The target is a DUF503 domain-containing protein from the Terrabacteria group.

Target sequence: MAAVIAACRLVLHLPESQSLKDKRQVLRSLQSRLTDAYSVSVAETGSQDKWQSAELLVAYASSDSRHADEVLAKVIAFVESYHLPVELLDAETELIHAF

Starting nanobody, numbered sequentially along the chain: QVQLQESGGGLVQAGGSLRLSCAASEHILLPPAVGWFRQAPGKEREFVAAIRWIGSKTYYADSVKGRFTISRDNAKRTQYLQMSSLKPEDTAVYYCAAARRASVPFTEENFDYWGQGTQVTVSS

Backbone model:
């Protein structure tokens, strides 16, 4: 019972972004902050052609589902408090028991 | 398997107060949307209250607004329904519910996890 992946899909609004370049700069900063602070894997997985919308997949591999849950809760709280330049509109979570 | 566990139900006189609790099993991630539904004898299960993780926004059925307060304590993986000014028509089995997606509509089919229910009886 010792292998889990905690995942969440974050739906983001970037109200001050005025180009795909603006969006990419904001998202790279956010992804770097999440990776550095929480050791998560982050990828943009939707709305790639939109200036002010993004979808991020965040994943955390763990041998402890409680710990993985705590990591993801911290990620979501951090993104919610990030407010500018990013607004968190939705989150969907999933715990995957691997193997 | 029970993924949500309610507690705090019981018998209370009209005008009284009661606090329901719902604990999430460690076998699920902390749900981004949680809520309460109730079912009186002979009636359909109806929405009572919900809280979405994002924005800490609370929602209430019109019949309970101003009397019920929903809250959550993520560290304890627990949500609460504080019920005040209780009326006999609040008598029902109360079900804790949770959804993996924060933005779900508050209808029965959009919640992924359910408790077994706890009886609340309000005597006149």

Every structure and outcome here is a computer prediction, and none was measured in a lab.

The first trial, S103G in the binder's CDR3, was expected to hurt. The serine had hydrogen bonded to target D90 through both its backbone and its side chain, and the glycine variant could not be placed with confidence. Glycine has no side chain to offer D90, and it may also have loosened the loop.

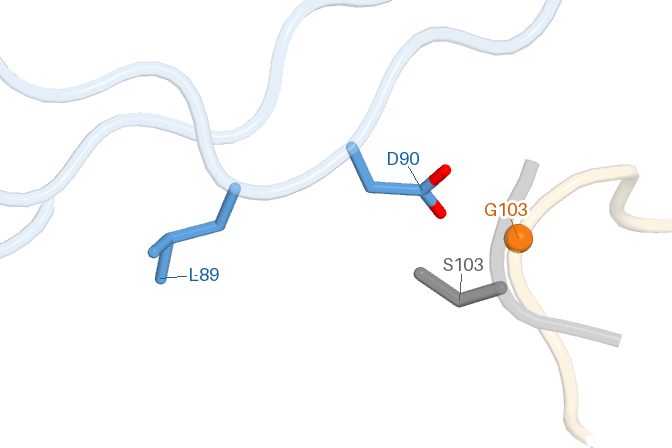
S103G near target L89 and D90, with the old side chain in gray, the new one in orange and target residues in blue. Only one of the repeated predictions is pictured each time, with dashes for its possible hydrogen bonds; only those that persist from model to model count as bonds in the text.

W53S, in CDR2, made no real difference to predicted binding and was not kept. The tryptophan had rested against A73 and I76 on a target helix, whereas serine only grazed target E80. That hydrophobic contact was apparently dispensable.

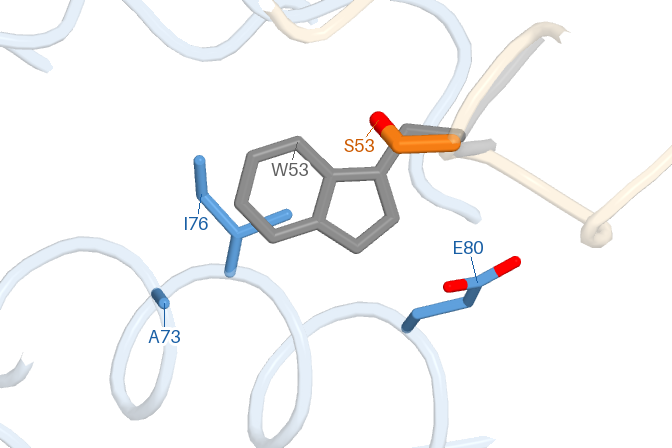
W53S beside target A73, I76 and E80.

With L29K in CDR1, the nanobody was predicted to bind more weakly. The leucine had nestled among target A6, D69, T93, E94 and L95, where helix meets sheet. Lysine left the pose uncertain despite the acidic neighbors, perhaps because the spot suits a compact, nonpolar side chain.

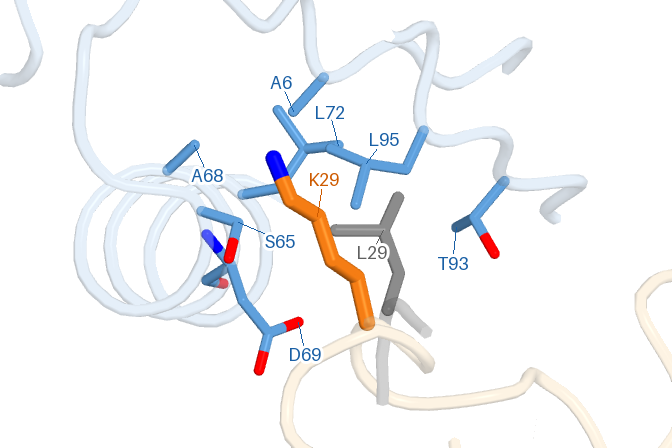
L29K laid onto the baseline pose, near target A6, D69, T93 and L95.

The CDR3 pair R100I/A102L brought a predicted loss. Binder R100 had formed a salt bridge with target E92, and the backbones of R100 and A102 had paired with target T93 and A91, much as neighboring strands do. No reliable pose emerged. Isoleucine cannot make that salt bridge and leucine may have crowded the pairing, but their effects could not be separated.

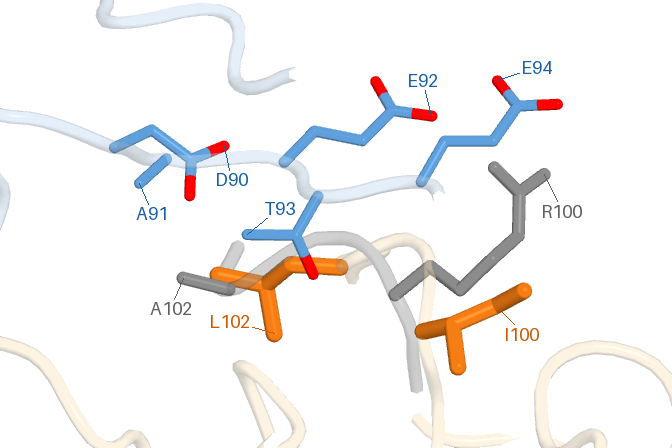
R100I/A102L along target D90 through E94.

L29W was predicted to bind worse. Tryptophan is hydrophobic like leucine, yet the variant had no dependable placement. Its broad ring may have been too bulky for the space beside target A6, T93 and L95.

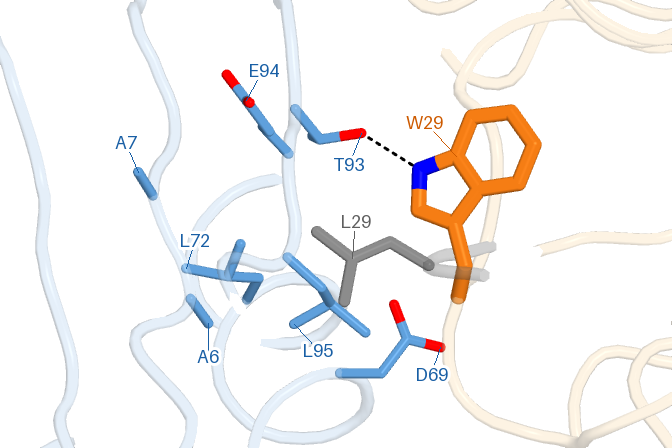
L29W among target A6, D69, L72, T93 and L95.

Next came W53Y/R101K, which was expected to hurt. Binder W53 had covered target A73 and I76, while R101 in CDR3 had made a salt bridge to target D90 and leaned on E92, close to the like charge of target R9. Both changes were conservative, but the binding mode became unclear, and this trial alone could not assign the loss to either.

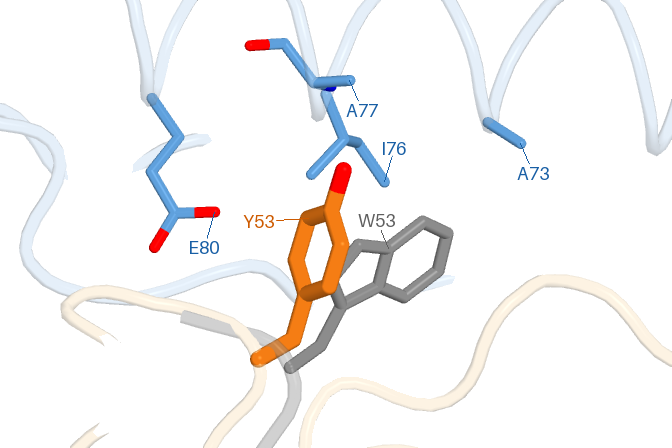
W53Y beside target A73, I76, A77 and E80.

W53S/S103N produced a predicted gain and became the baseline. Binder S53 again gave up the helix contact and just brushed target E80. N103 kept the backbone hydrogen bond to target D90 and lay against that residue, replacing serine's side-chain hydrogen bond. Since W53S alone had been neutral, asparagine was the likelier source of the gain, though it was never tried without S53.

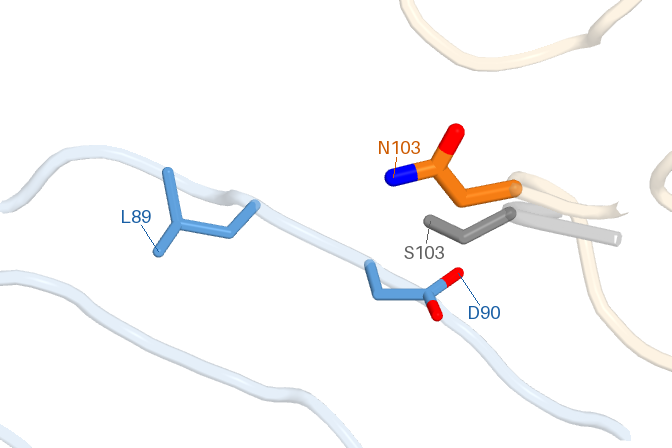
S103N next to target L89 and D90.

L29V/I54S was predicted to bind far more weakly. In the new baseline, binder L29 touched target D69, T93, E94 and L95, and I54 in CDR2 sat against target L88 and D90. The variant's position on the target was unresolved. Shortening both hydrophobic side chains plausibly left gaps, though either change could have dominated.

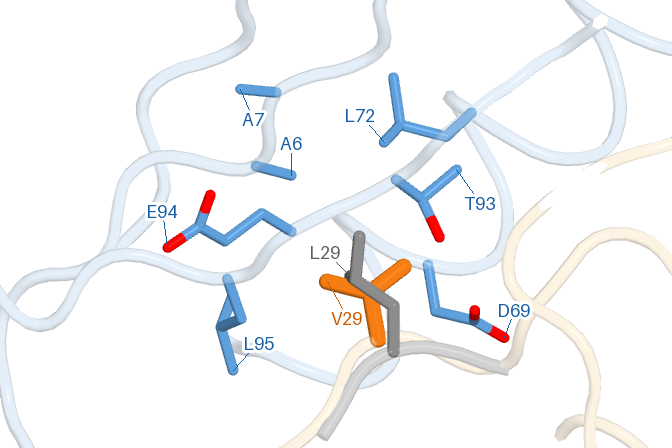
L29V among target A6, D69, T93, E94 and L95.

For L29I/A102K, the result was a large predicted loss, with no trustworthy pose. Isoleucine matches leucine in size but branches closer to the backbone, which might alter the fit against target T93 and L95. Lysine put a long, charged side chain where binder A102 had paired its backbone with target A91. Either could have been responsible.

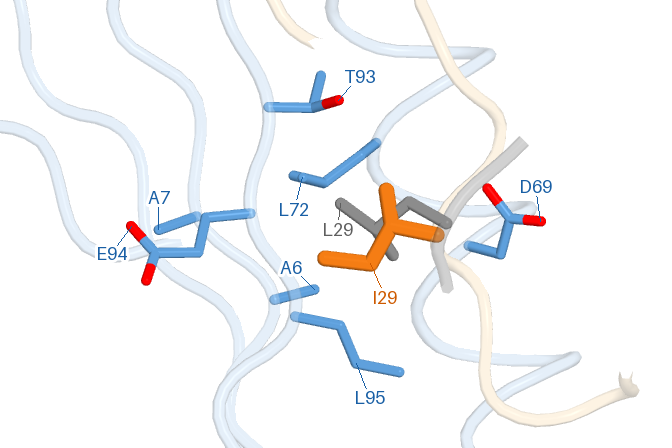
L29I laid onto the baseline pose, near target A6, D69, T93 and L95.

L29N on its own was expected to hurt badly. Asparagine is roughly leucine's size but polar, and the contacts with target D69 and T93 through L95 gave way to an uncertain pose. Together with the earlier variants, this suggested that the site needs both leucine's shape and its nonpolar character.

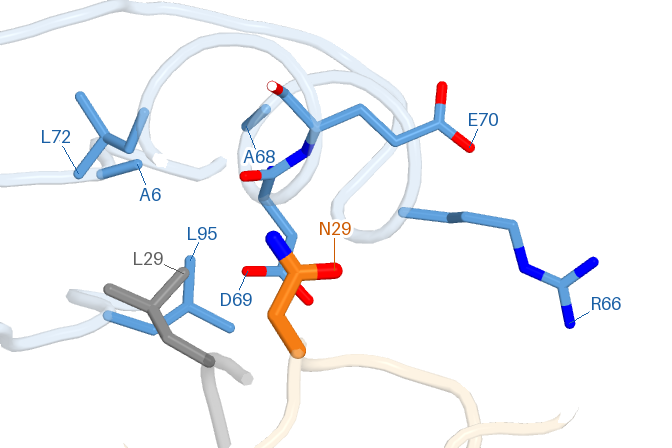
L29N laid onto the baseline pose, near target A6, D69, L72 and L95.

R101K, now tried alone, was predicted to bind much worse. The arginine had lain across target D90 and E92, with a salt bridge to D90. Lysine preserved the charge but yielded no convincing complex. Arginine's flat guanidinium group, with its longer reach and extra hydrogen bond donors, probably suited this acidic stretch better.

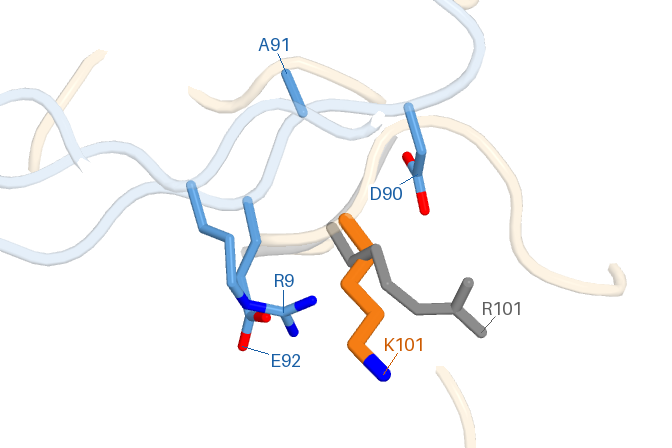
R101K near target R9, D90, A91 and E92.

A steep predicted loss followed E26S/G55S. Binder E26 in CDR1 had only skimmed target S65 and L95 in this baseline, while the backbone of G55 in CDR2 had hydrogen bonded to target E80. The variant could not be positioned reliably. Glycine allows backbone angles that serine finds harder to adopt, so that bond may have suffered, but the loss of E26 could also have mattered.

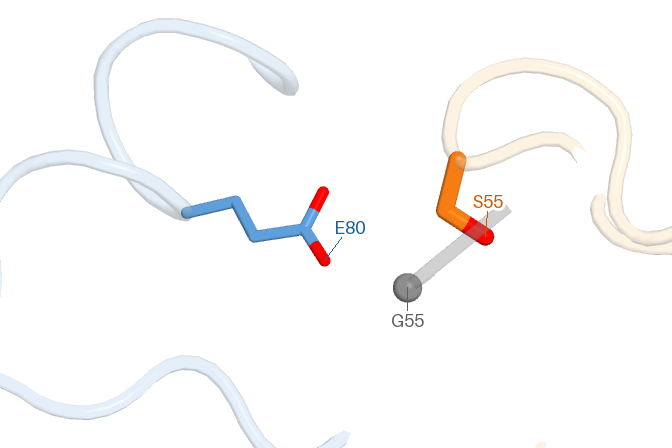
G55S laid onto the baseline pose, beside target E80.

With L30V/I54V, the nanobody was predicted to bind far more weakly, and its pose was in doubt. The backbone of binder L30 in CDR1 had hydrogen bonded to target D69, and I54 had met target L88 and D90. Valine's early branch might have disturbed the backbone at 30, or its shorter reach might have thinned the contact at 54. Neither change was tested separately.

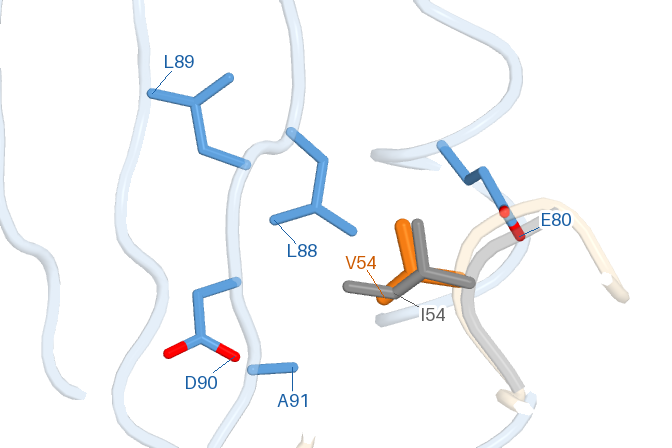
I54V near target E80, L88, D90 and A91.

S53Y was expected to hurt. The serine had made only a faint contact with target E80, and tyrosine left no clear binding mode. Bulk alone was an unlikely cause, because the larger tryptophan had been tolerated in the starting design. The contacts did not explain this result.

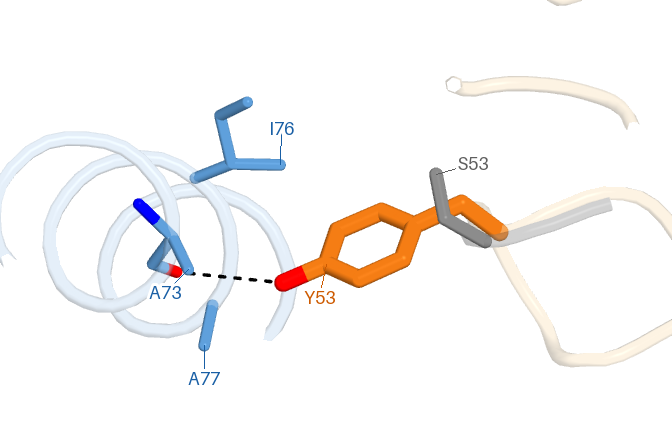
S53Y beside target A73, I76 and A77.

L30F was predicted to bind more tightly and was carried forward as the baseline. Phenylalanine kept leucine's backbone hydrogen bond to target D69 and added no contact of its own. The ring may have steadied CDR1, but nothing at the interface accounted for the gain.

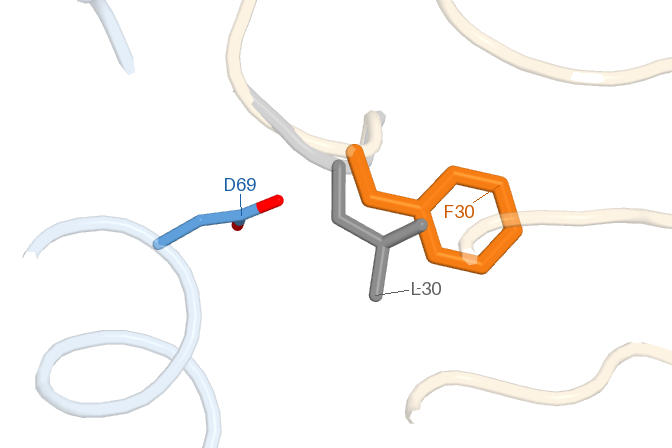
L30F next to target D69.

P32L, also in CDR1, was expected to help, and it too was kept. Proline had touched only target T93, whereas leucine reached I76 on the target's helix and A91, E92 and T93 on its strand. Binder R100 also gained a side-chain hydrogen bond to the backbone of target T93 and settled against that residue. The longer nonpolar side chain probably filled space between helix and strand, and may have helped seat CDR3.

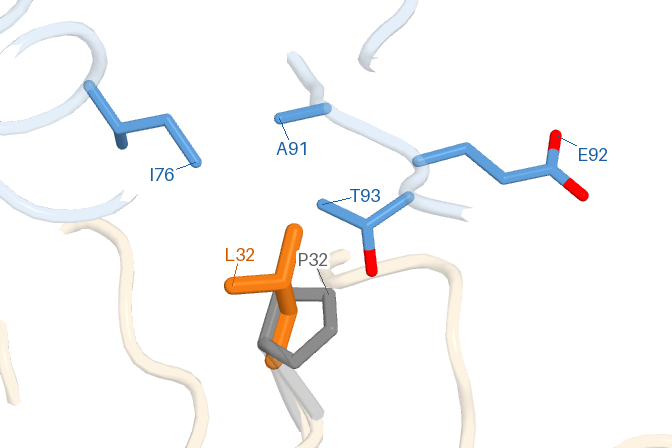
P32L among target I76, A91, E92 and T93.

The best design overall carried L30F/P32L/W53S/S103N. It was predicted to bind far better than the starting nanobody, although its modelled interface was only moderately confident.

Final sequence: QVQLQESGGGLVQAGGSLRLSCAASEHILFPLAVGWFRQAPGKEREFVAAIRSIGSKTYYADSVKGRFTISRDNAKRTQYLQMSSLKPEDTAVYYCAAARRANVPFTEENFDYWGQGTQVTVSS

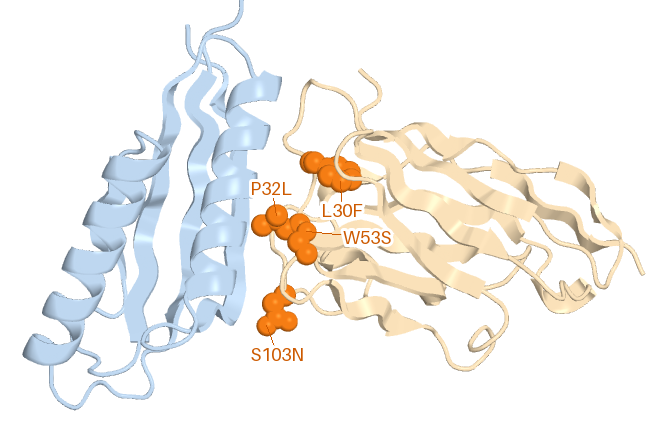
The final complex, with the target in pale blue, the binder in pale orange and the changed side chains as orange spheres.

For this target, the predictions favored a binder whose CDR3 runs along the strand from D90 to T93. Binder R100 and A102 paired their backbones with it, R100 and R101 formed salt bridges to target E92 and D90, and N103 lay against D90. Arginine was strongly preferred to lysine at 101, and glycine was disfavored at 103. The case for keeping R100 and a small residue at 102 rested on their contacts and on paired changes.

Between the target's helix and sheet, the predictions favored well-fitted nonpolar side chains: leucine at binder positions 29 and 32, with I54 against target L88. Charged, polar and bulky replacements at 29 all lost ground. Phenylalanine was preferred at binder position 30, whose backbone bonded to target D69. Binder G55 bonded to target E80, while binder E26 and framework R77 formed salt bridges with target R66 and D69, respectively. Position 53 needed little contact and accepted serine or tryptophan, but not tyrosine. Shrinking I54 or replacing E26 or G55 also looked risky, though each was tried only alongside another change.